Target, a NIPSNAP domain-containing protein: MTSQLRIYTMKPGAMEPFVALWREHVVPARAVYGFGVTGSWTTPDGAEFVWVVEFDGDLAAFEAADKAYYDSPERAALPTSPAEYIASMDLRMLAPVA

Starting binder, a nanobody (VHH): DVQLVESGGGLVQPGGSLRLSCAASGDIFIILSMGWYRQAPGKQRELVATITLYGTTEYADSVKGRFTISRDNAKNTVYLQMNSLRPEDTAVYYCNAGALTSLDDREDYWGQGTLVTVSS

Backbone model:
Amino acid sequence: MTSQLRIYTMKPGAMEPFVALWREHVVPARAVYGFGVTGSWTTPDGAEFVWVVEFDGDLAAFEAADKAYYDSPERAALPTSPAEYIASMDLRMLAPVA
Amino acid sequence: DVQLVESGGGLVQPGGSLRLSCAASGDIFIILSMGWYRQAPGKQRELVATITLYGTTEYADSVKGRFTISRDNAKNTVYLQMNSLRPEDTAVYYCNAGALTSLDDREDYWGQGTLVTVSS
Repeated sequence: MTSQLRIYTMKPGAMEPFVALWREHVVPARAVYGFGVTGSWTTPDGAEFVWVVEFDGDLAAFEAADKAYYDSPERAALPTSPAEYIASMDLRMLAPVA
Repeated sequence: DVQLVESGGGLVQPGGSLRLSCAASGDIFIILSMGWYRQAPGKQRELVATITLYGTTEYADSVKGRFTISRDNAKNTVYLQMNSLRPEDTAVYYCNAGALTSLDDREDYWGQGTLVTVSS
């Protein structure tokens, strides 16, 4: 299991429409490529959307699937680009703590 | 509009070290990969090193053990630490980035190049 932490700083007013896009379109589109959601949160100030994406495979398999997703017709078919809502991203590969 | 700005090139003696930097700026959503290529006079541009968003690195055989690529995602910056430099490392070094723009266009970007000269 390989996991990636995704922290998005949202543009003003963008959280609600972003969460709708994410739930209805991003999550299902990533699922076609084998990705699941470990969890999702907002920070108390409402400025950041945080989620953990997971893949049942090693880092190489995660990377290959992620590249395939970014190249995919499913990603291209999103009704709005996530970039319209996101001011900045902080993406980190995670290691489990035993 | 994405711009790559290289720095750190120069003249160095054999056995010396240089650290190249390349900062990406502009209309960037995600930088999927960054890397360094080089071109010596009369030769084709060749891969030196790459690093992905996931931390996976690749090196040309000729630089393994001497060069180290690293990346600072917060600064959209890639570095190439070049140690034990040899005259055959003399070339123009080009920064490359594979990125998605805020309009979701997949693009490859290249810097203008920085000259590294290794001579006694």

The site spanned target helices bearing Glu63, Asp66, Tyr70, Arg75 and Ala83, and strand residues including Met89, Leu91 and Met93. The binder, numbered sequentially rather than by an antibody scheme, reached it with CDR1 (around residues 29–33), CDR2 (52–56) and CDR3 (100–106). Nothing was measured: all structures and outcomes were computed predictions. Every change was made to the binder, and the starting design served as the initial running best.

Variant 1 put valine in place of Thr56, which hydrogen-bonded to the target's Glu63. Computationally, it bound unfavorably compared with the running best. No reliable placement was found for it, perhaps because this binding arrangement depended on the threonine hydroxyl.

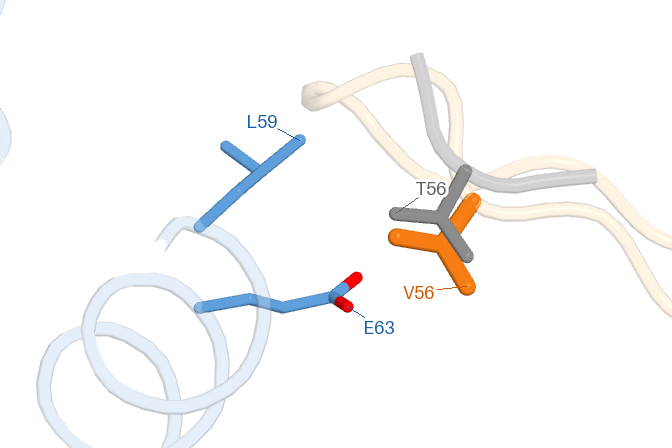
Valine in place of Thr56 near the target's Leu59 and Glu63, with the old side chain gray, the new one orange and target residues blue. These views use one predicted model apiece and draw its polar contacts as dashes; the description keeps to bonds found in a majority of the models.

Variant 2 put threonine in place of Ser33, which had no consistent contact with the target. The predicted effect was reduced affinity. Its position on the target became uncertain, and the contacts offered no explanation.

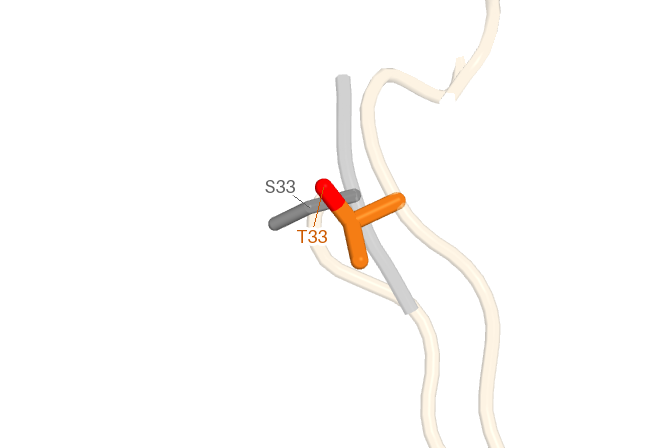
Threonine in place of Ser33, with no target residue near enough to draw.

Variant 3 had leucine in place of Phe29, valine in place of Ile30 and phenylalanine in place of Tyr54. On the target, Phe29 had touched Pro82, Ala83, Ile86 and Met89, and Ile30 had touched Met89. Tyr54 had lain against Phe62, Glu63 and Met93 and hydrogen-bonded to Asp66. The variant was predicted to bind more tightly and became the running best. The binder shifted: Leu29 kept Ala83 and Met89, Val30 grazed Met89 and Leu91, and Phe54 settled among the target's Gln4, Leu59, Leu91, Arg92 and Met93, a largely nonpolar setting that plausibly suited a plain ring. Binder Thr52 gained a hydrogen bond to target Glu63, and binder Asp105 took over from Asp104 in the salt bridge to target Arg75. Binder Arg106 lost its bridge to target Asp71. This comparison could not single out any one change.

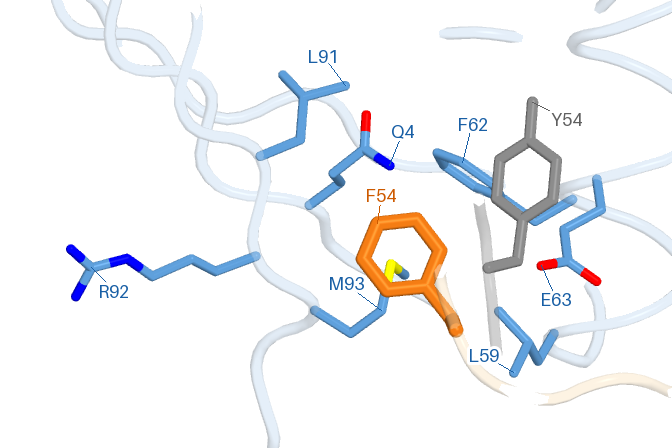
Phenylalanine in place of Tyr54, with the target's Leu59, Phe62, Leu91 and Met93.

Variant 4 put valine in place of Phe54, the ring beside the target's Leu59, Leu91 and Met93. It was expected to weaken the complex greatly. The binder could not be placed with confidence. Valine was also nonpolar, but probably too small to span these residues.

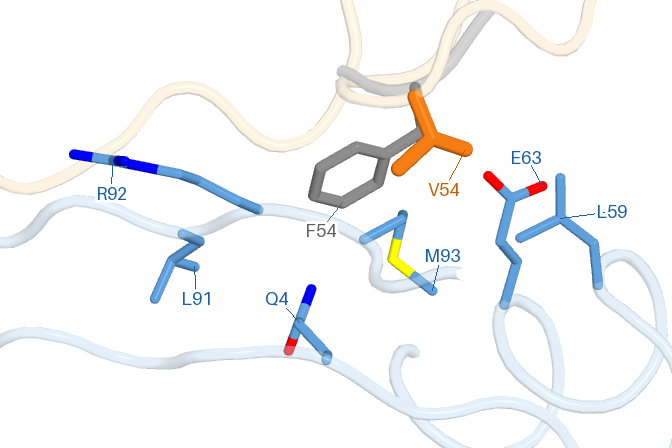
Valine in place of Phe54, with the target's Leu59, Leu91 and Met93.

Variant 5 put isoleucine in place of Arg106, which rested on the target's Tyr70 near the like-charged Lys67. Its modelled binding was weaker than that of the running best. Ile106 still touched Tyr70, so removing the charge was not enough. A short, branched side chain may have covered that ring less well.

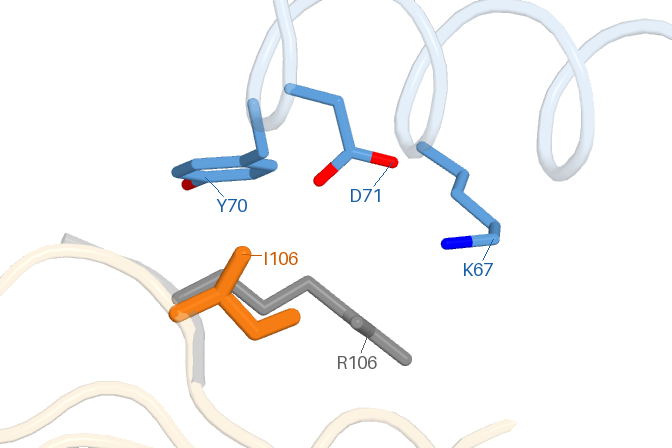
Isoleucine in place of Arg106, with the target's Lys67, Tyr70 and Asp71.

Variant 6 had aspartate in place of Leu100, arginine in place of Ser102 and phenylalanine in place of Arg106. Leu100 had touched the target's Tyr70 and Met89, Ser102 had brushed Lys11, Ala83 and Glu84, and Arg106 had lain on Tyr70. Computationally, this binder compared unfavorably with the running best. Asp100 formed a salt bridge with target Arg75, Arg102 hydrogen-bonded to the backbone of target Ala87, and Phe106 stayed on Tyr70. The new polar bonds may not have repaid the loss of nonpolar contact with Met89 and, at binder Phe54, with Leu59.

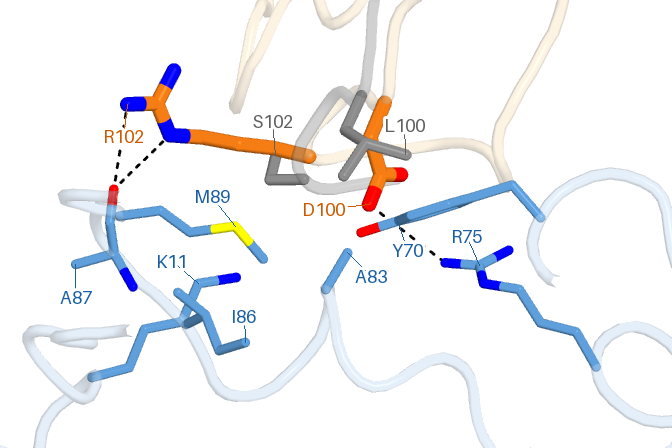
Aspartate in place of Leu100 and arginine in place of Ser102, with the target's Tyr70, Arg75, Ala87 and Met89.

Variant 7 restored tyrosine in place of Phe54, which touched the target's Gln4, Leu59, Leu91, Arg92 and Met93. The prediction was lower affinity. Tyr54 hydrogen-bonded to Gln4 but left Leu91 and Arg92. The hydroxyl probably cost more to accommodate than its bond returned, which suggested that phenylalanine had contributed to variant 3's gain.

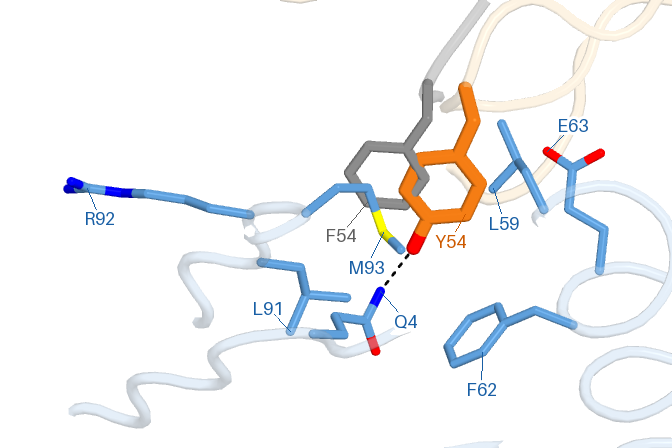
Tyrosine in place of Phe54, with the target's Gln4, Leu59, Leu91 and Met93.

Variant 8 combined threonine in place of Val30, tyrosine in place of Phe54 and isoleucine in place of Leu100. Val30 had skimmed the target's Met89 and Leu91, Phe54 had spanned Leu59 to Met93, and Leu100 had touched Tyr70 and Met89. It was predicted to bind less tightly than the running best. Thr30 met Met89, but Ile100 lost it, and Tyr54 again bonded to Gln4, this time giving up Leu59. Tyrosine alone had already been unfavorable, so the other changes could not be judged.

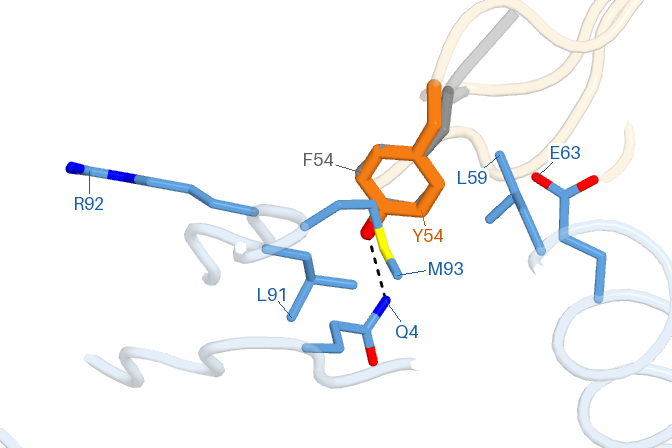
Tyrosine in place of Phe54, with the target's Gln4, Leu91, Arg92 and Met93.

Variant 9 put isoleucine in place of Leu32, which leaned on the target's Tyr70. The change was expected to weaken the complex. Ile32 left Tyr70 and only grazed target Leu91, while binder Leu53 lost Leu91 and Phe54 lost Arg92. Branching nearer the backbone apparently fitted less well, despite equal size.

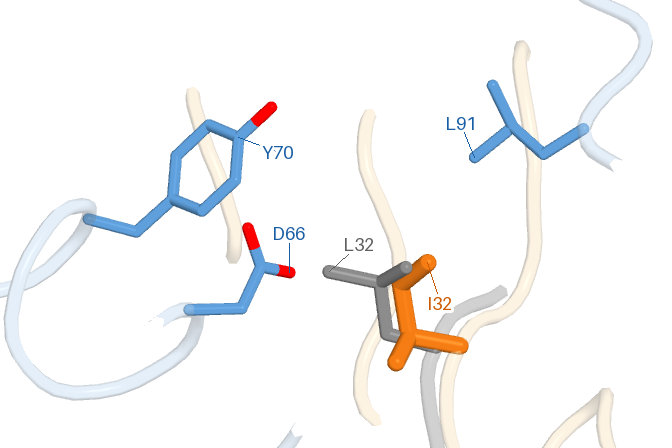
Isoleucine in place of Leu32, with the target's Asp66, Tyr70 and Leu91.

Variant 10 put glycine in place of Thr56, still hydrogen-bonded to the target's Glu63. It showed weaker predicted binding than the running best. Gly56 hardly reached Glu63, presumably surrendering the bond with no side chain to offer in exchange.

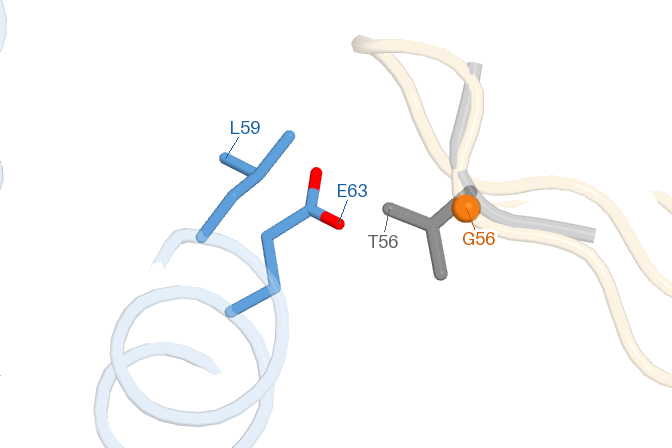
Glycine in place of Thr56, with the target's Leu59 and Glu63.

Variant 11 put tyrosine in place of Arg106, the residue on the target's Tyr70 and close to Lys67. Computationally, it bound favorably, and it became the running best. Tyr106 kept Tyr70, binder Leu100 moved from Tyr70 to target Ala83, and binder Asp105 gained a hydrogen bond to target Ser81, although Phe54 lost Leu59. A flat ring likely preserved broad contact with Tyr70, as isoleucine may not have, while removing the repulsion from Lys67.

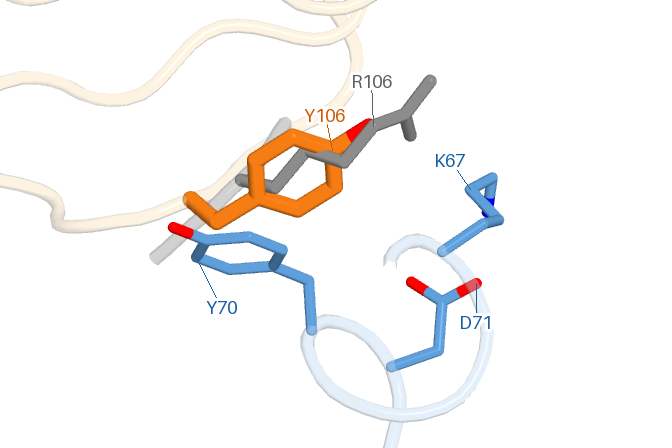
Tyrosine in place of Arg106, with the target's Lys67, Tyr70 and Asp71.

Variant 12 had aspartate in place of Thr52, phenylalanine in place of Leu100 and asparagine in place of Asp105. On the target, Thr52 had bonded to Glu63, Leu100 had touched Ala83 and Met89, and Asp105 had engaged Arg75 and Ser81. Affinity was predicted to fall. The binder docked differently, with Asp52 at the target's Leu59, Phe100 at Gln4, Asp66 and Leu91, and Asn105 just reaching Tyr70. An acid facing Glu63, a bulkier residue at 100 or the lost salt bridge could each have displaced it.

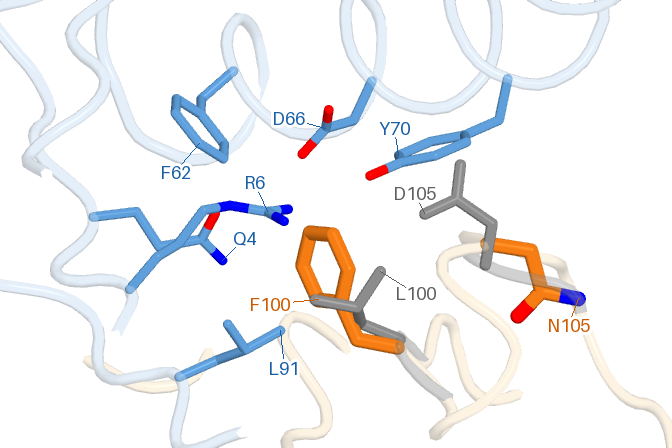
Phenylalanine in place of Leu100 and asparagine in place of Asp105, with the old binder laid onto the new pose near the target's Gln4, Asp66, Tyr70 and Leu91.

Variant 13 put glycine in place of Leu100, which lay against the target's Ala83 and Met89. It was predicted to bind far less tightly than the running best. Gly100 made no lasting contact, and binder Asp105 lost its bond to target Ser81. Leucine probably both filled a nonpolar gap and steadied CDR3.

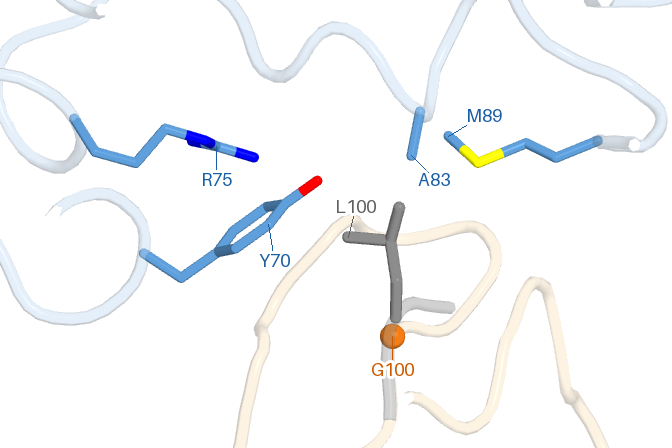
Glycine in place of Leu100, with the target's Tyr70, Ala83 and Met89.

Variant 14 had threonine in place of Val30, alanine in place of Asp105 and aspartate in place of Tyr106. Val30 had brushed the target's Met89 and Leu91, Asp105 had held Arg75 and Ser81, and Tyr106 had covered Tyr70. The complex was expected to be much weaker. No dependable arrangement emerged. Losing the salt bridge and the ring together, with a new acid near target Asp71, was a plausible cause.

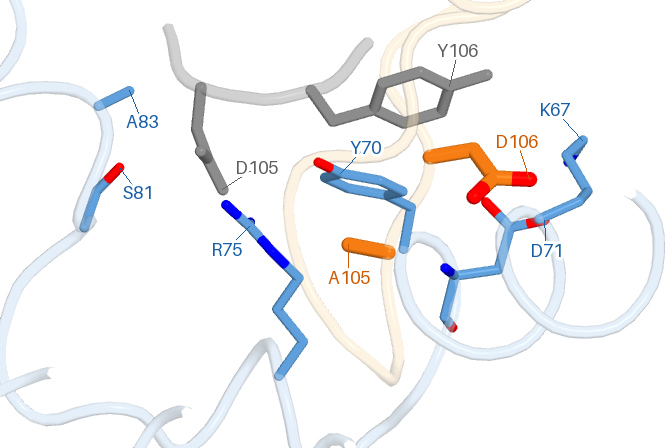
Alanine in place of Asp105 and aspartate in place of Tyr106, laid onto the earlier pose near the target's Tyr70, Asp71, Arg75 and Ser81.

Variant 15 had phenylalanine in place of Leu29, glycine in place of Ser102 and arginine in place of Tyr106. Leu29 had touched the target's Ala83, Ile86 and Met89, Ser102 had hydrogen-bonded to the Ala83 backbone, and Tyr106 had rested on Tyr70. Modelled binding was far weaker than for the running best. Its placement was unresolved. Arginine undid an earlier gain and glycine removed a hydroxyl, but their shares and that of Phe29 were unknown.

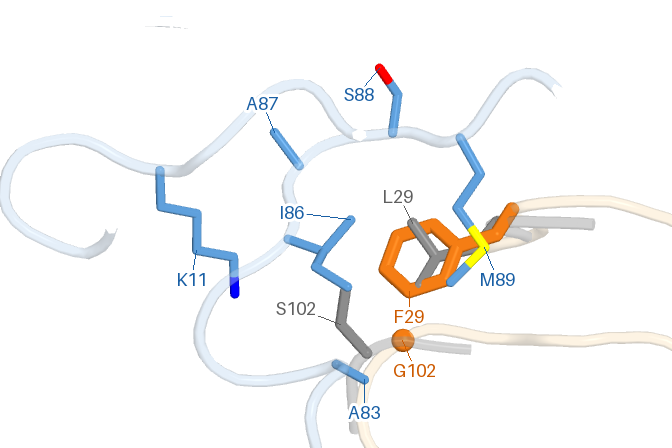
Phenylalanine in place of Leu29 and glycine in place of Ser102, with the target's Ala83, Ile86 and Met89.

Variant 16 put glutamine in place of Asp105, the partner of the target's Arg75 and Ser81. Computationally, it bound very unfavorably compared with the running best. Gln105 found no steady partner, and binder Asp104 took over both bonds, while Leu29 lost target Ile86 and Leu100 traded Ala83 for Tyr70. The loop apparently rearranged to supply another acid, at a cost to nearby packing.

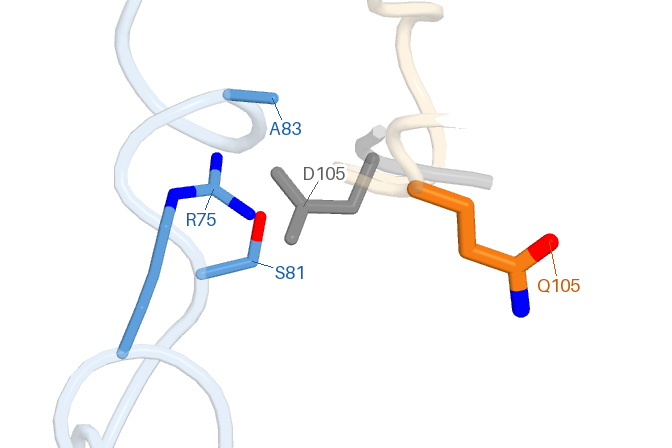
Glutamine in place of Asp105, with the target's Arg75, Ser81 and Ala83.

Variant 17 had isoleucine in place of Thr56, threonine in place of Ser102 and alanine in place of Asp105. The old residues had bonded, respectively, to the target's Glu63, the Ala83 backbone, and Arg75 and Ser81. The predicted effect on affinity was about neutral, and the running best was retained. Those bonds disappeared, but Ile56 lay against target Leu59 and Ala60, binder Leu53 gained a backbone hydrogen bond to Glu63, and CDR1 added contact with target Ser88 and Met89. These gains may have offset the CDR3 losses, and the salt bridge was evidently dispensable in this combination.

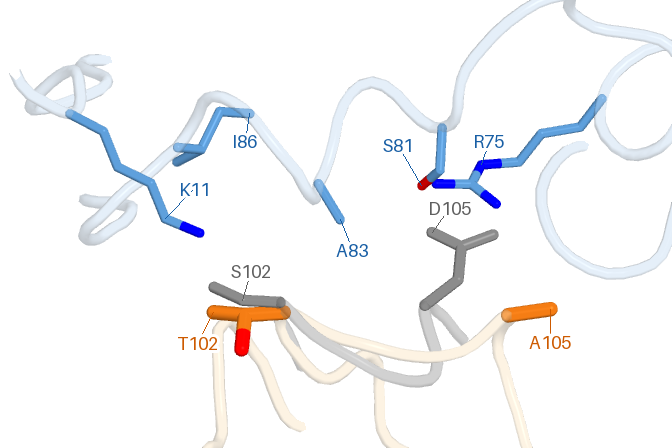
Threonine in place of Ser102 and alanine in place of Asp105, with the target's Arg75, Ser81 and Ala83.

Variant 18 again put valine in place of Thr56, which hydrogen-bonded to the target's Glu63. It was predicted to bind more tightly and became the running best. Val56 nestled against target Leu59 and Ala60, binder Val30 firmed up on Met89, and Phe54 regained Leu59 and made a backbone hydrogen bond to Glu63. The same change had been unfavorable in variant 1. The binder had since shifted and Thr52 now bonded to Glu63, which probably freed position 56 for nonpolar contact.

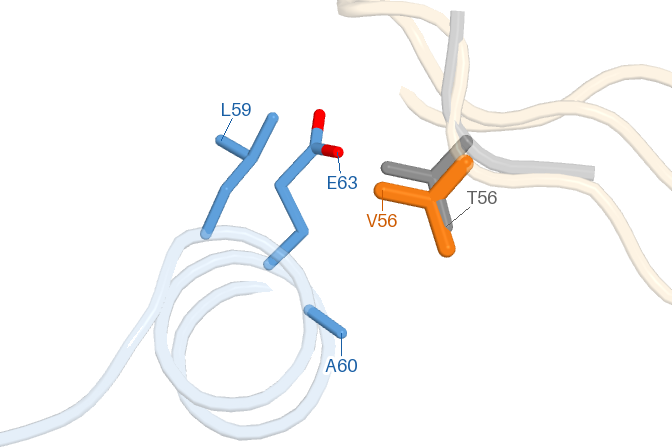
Valine in place of Thr56, with the target's Leu59, Ala60 and Glu63.

Variant 19 had asparagine in place of Leu32, threonine in place of Ser102 and phenylalanine in place of Tyr106. Leu32 had touched the target's Tyr70, Ser102 had bonded to the backbone of Ala83 and Ile86, and Tyr106 had touched Tyr70 and Asp71. The changes were expected to weaken the complex greatly. Asn32 only skimmed Asp66, Lys67 and Tyr70, Thr102 lost the backbone bonds, and Phe106 kept only Tyr70. Poorer cover of Tyr70 and the missing bonds may both have mattered.

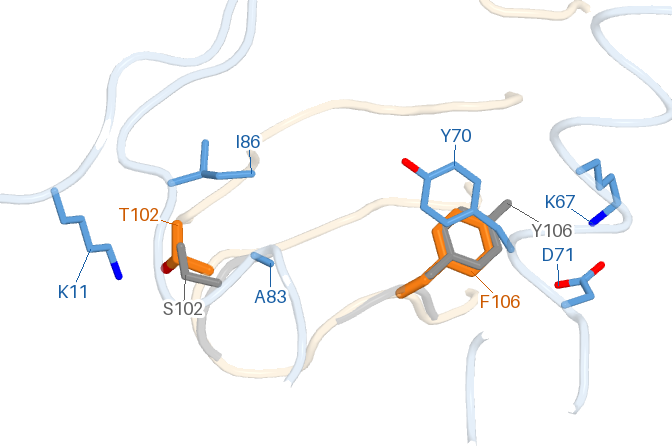
Threonine in place of Ser102 and phenylalanine in place of Tyr106, with the target's Tyr70, Asp71, Ala83 and Ile86.

The best design overall was variant 18, which carried Leu29, Val30, Phe54, Val56 and Tyr106. It had a confidently modelled interface and was predicted to bind far better than the start.

Final binder: DVQLVESGGGLVQPGGSLRLSCAASGDILVILSMGWYRQAPGKQRELVATITLFGVTEYADSVKGRFTISRDNAKNTVYLQMNSLRPEDTAVYYCNAGALTSLDDYEDYWGQGTLVTVSS

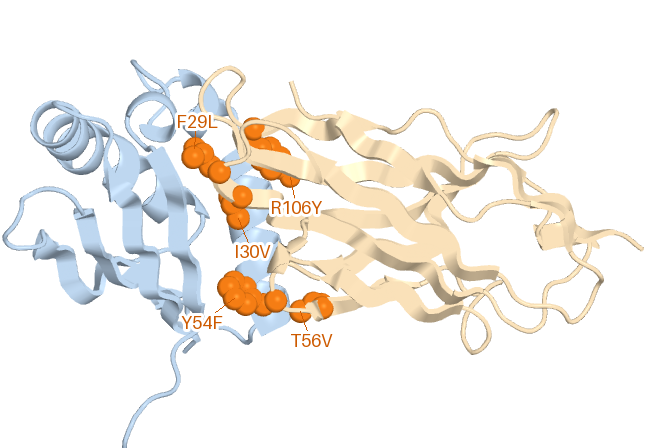
The whole final complex, with the target pale blue, the binder pale orange and side chains that differ from the start as orange spheres.

The predictions favored nonpolar side chains of closely matched shape. Binder position 54 did best with phenylalanine against the target's Leu59, Leu91 and Met93. Leucine at 100, accompanied by Leu29 and Val30, covered the target's Ala83 and Met89 region, while leucine at 32 and tyrosine at 106 met target Tyr70. Valine at 56 suited target Leu59 and Ala60, but only in the shifted arrangement.

The favored polar contacts came from binder Thr52 and the CDR2 backbone to target Glu63, from binder Asp105 to target Arg75 and Ser81, and, less certainly because it was never changed alone, from binder Ser102 to the target backbone at Ala83 and Ile86. The predictions argued against shrinking 54 or 100, a hydroxyl at 54, isoleucine at 32 or 106, glycine at 56, glutamine at 105 and a positive charge beside target Lys67. New hydrogen bonds or salt bridges generally did not pay when nonpolar contact was lost to make them.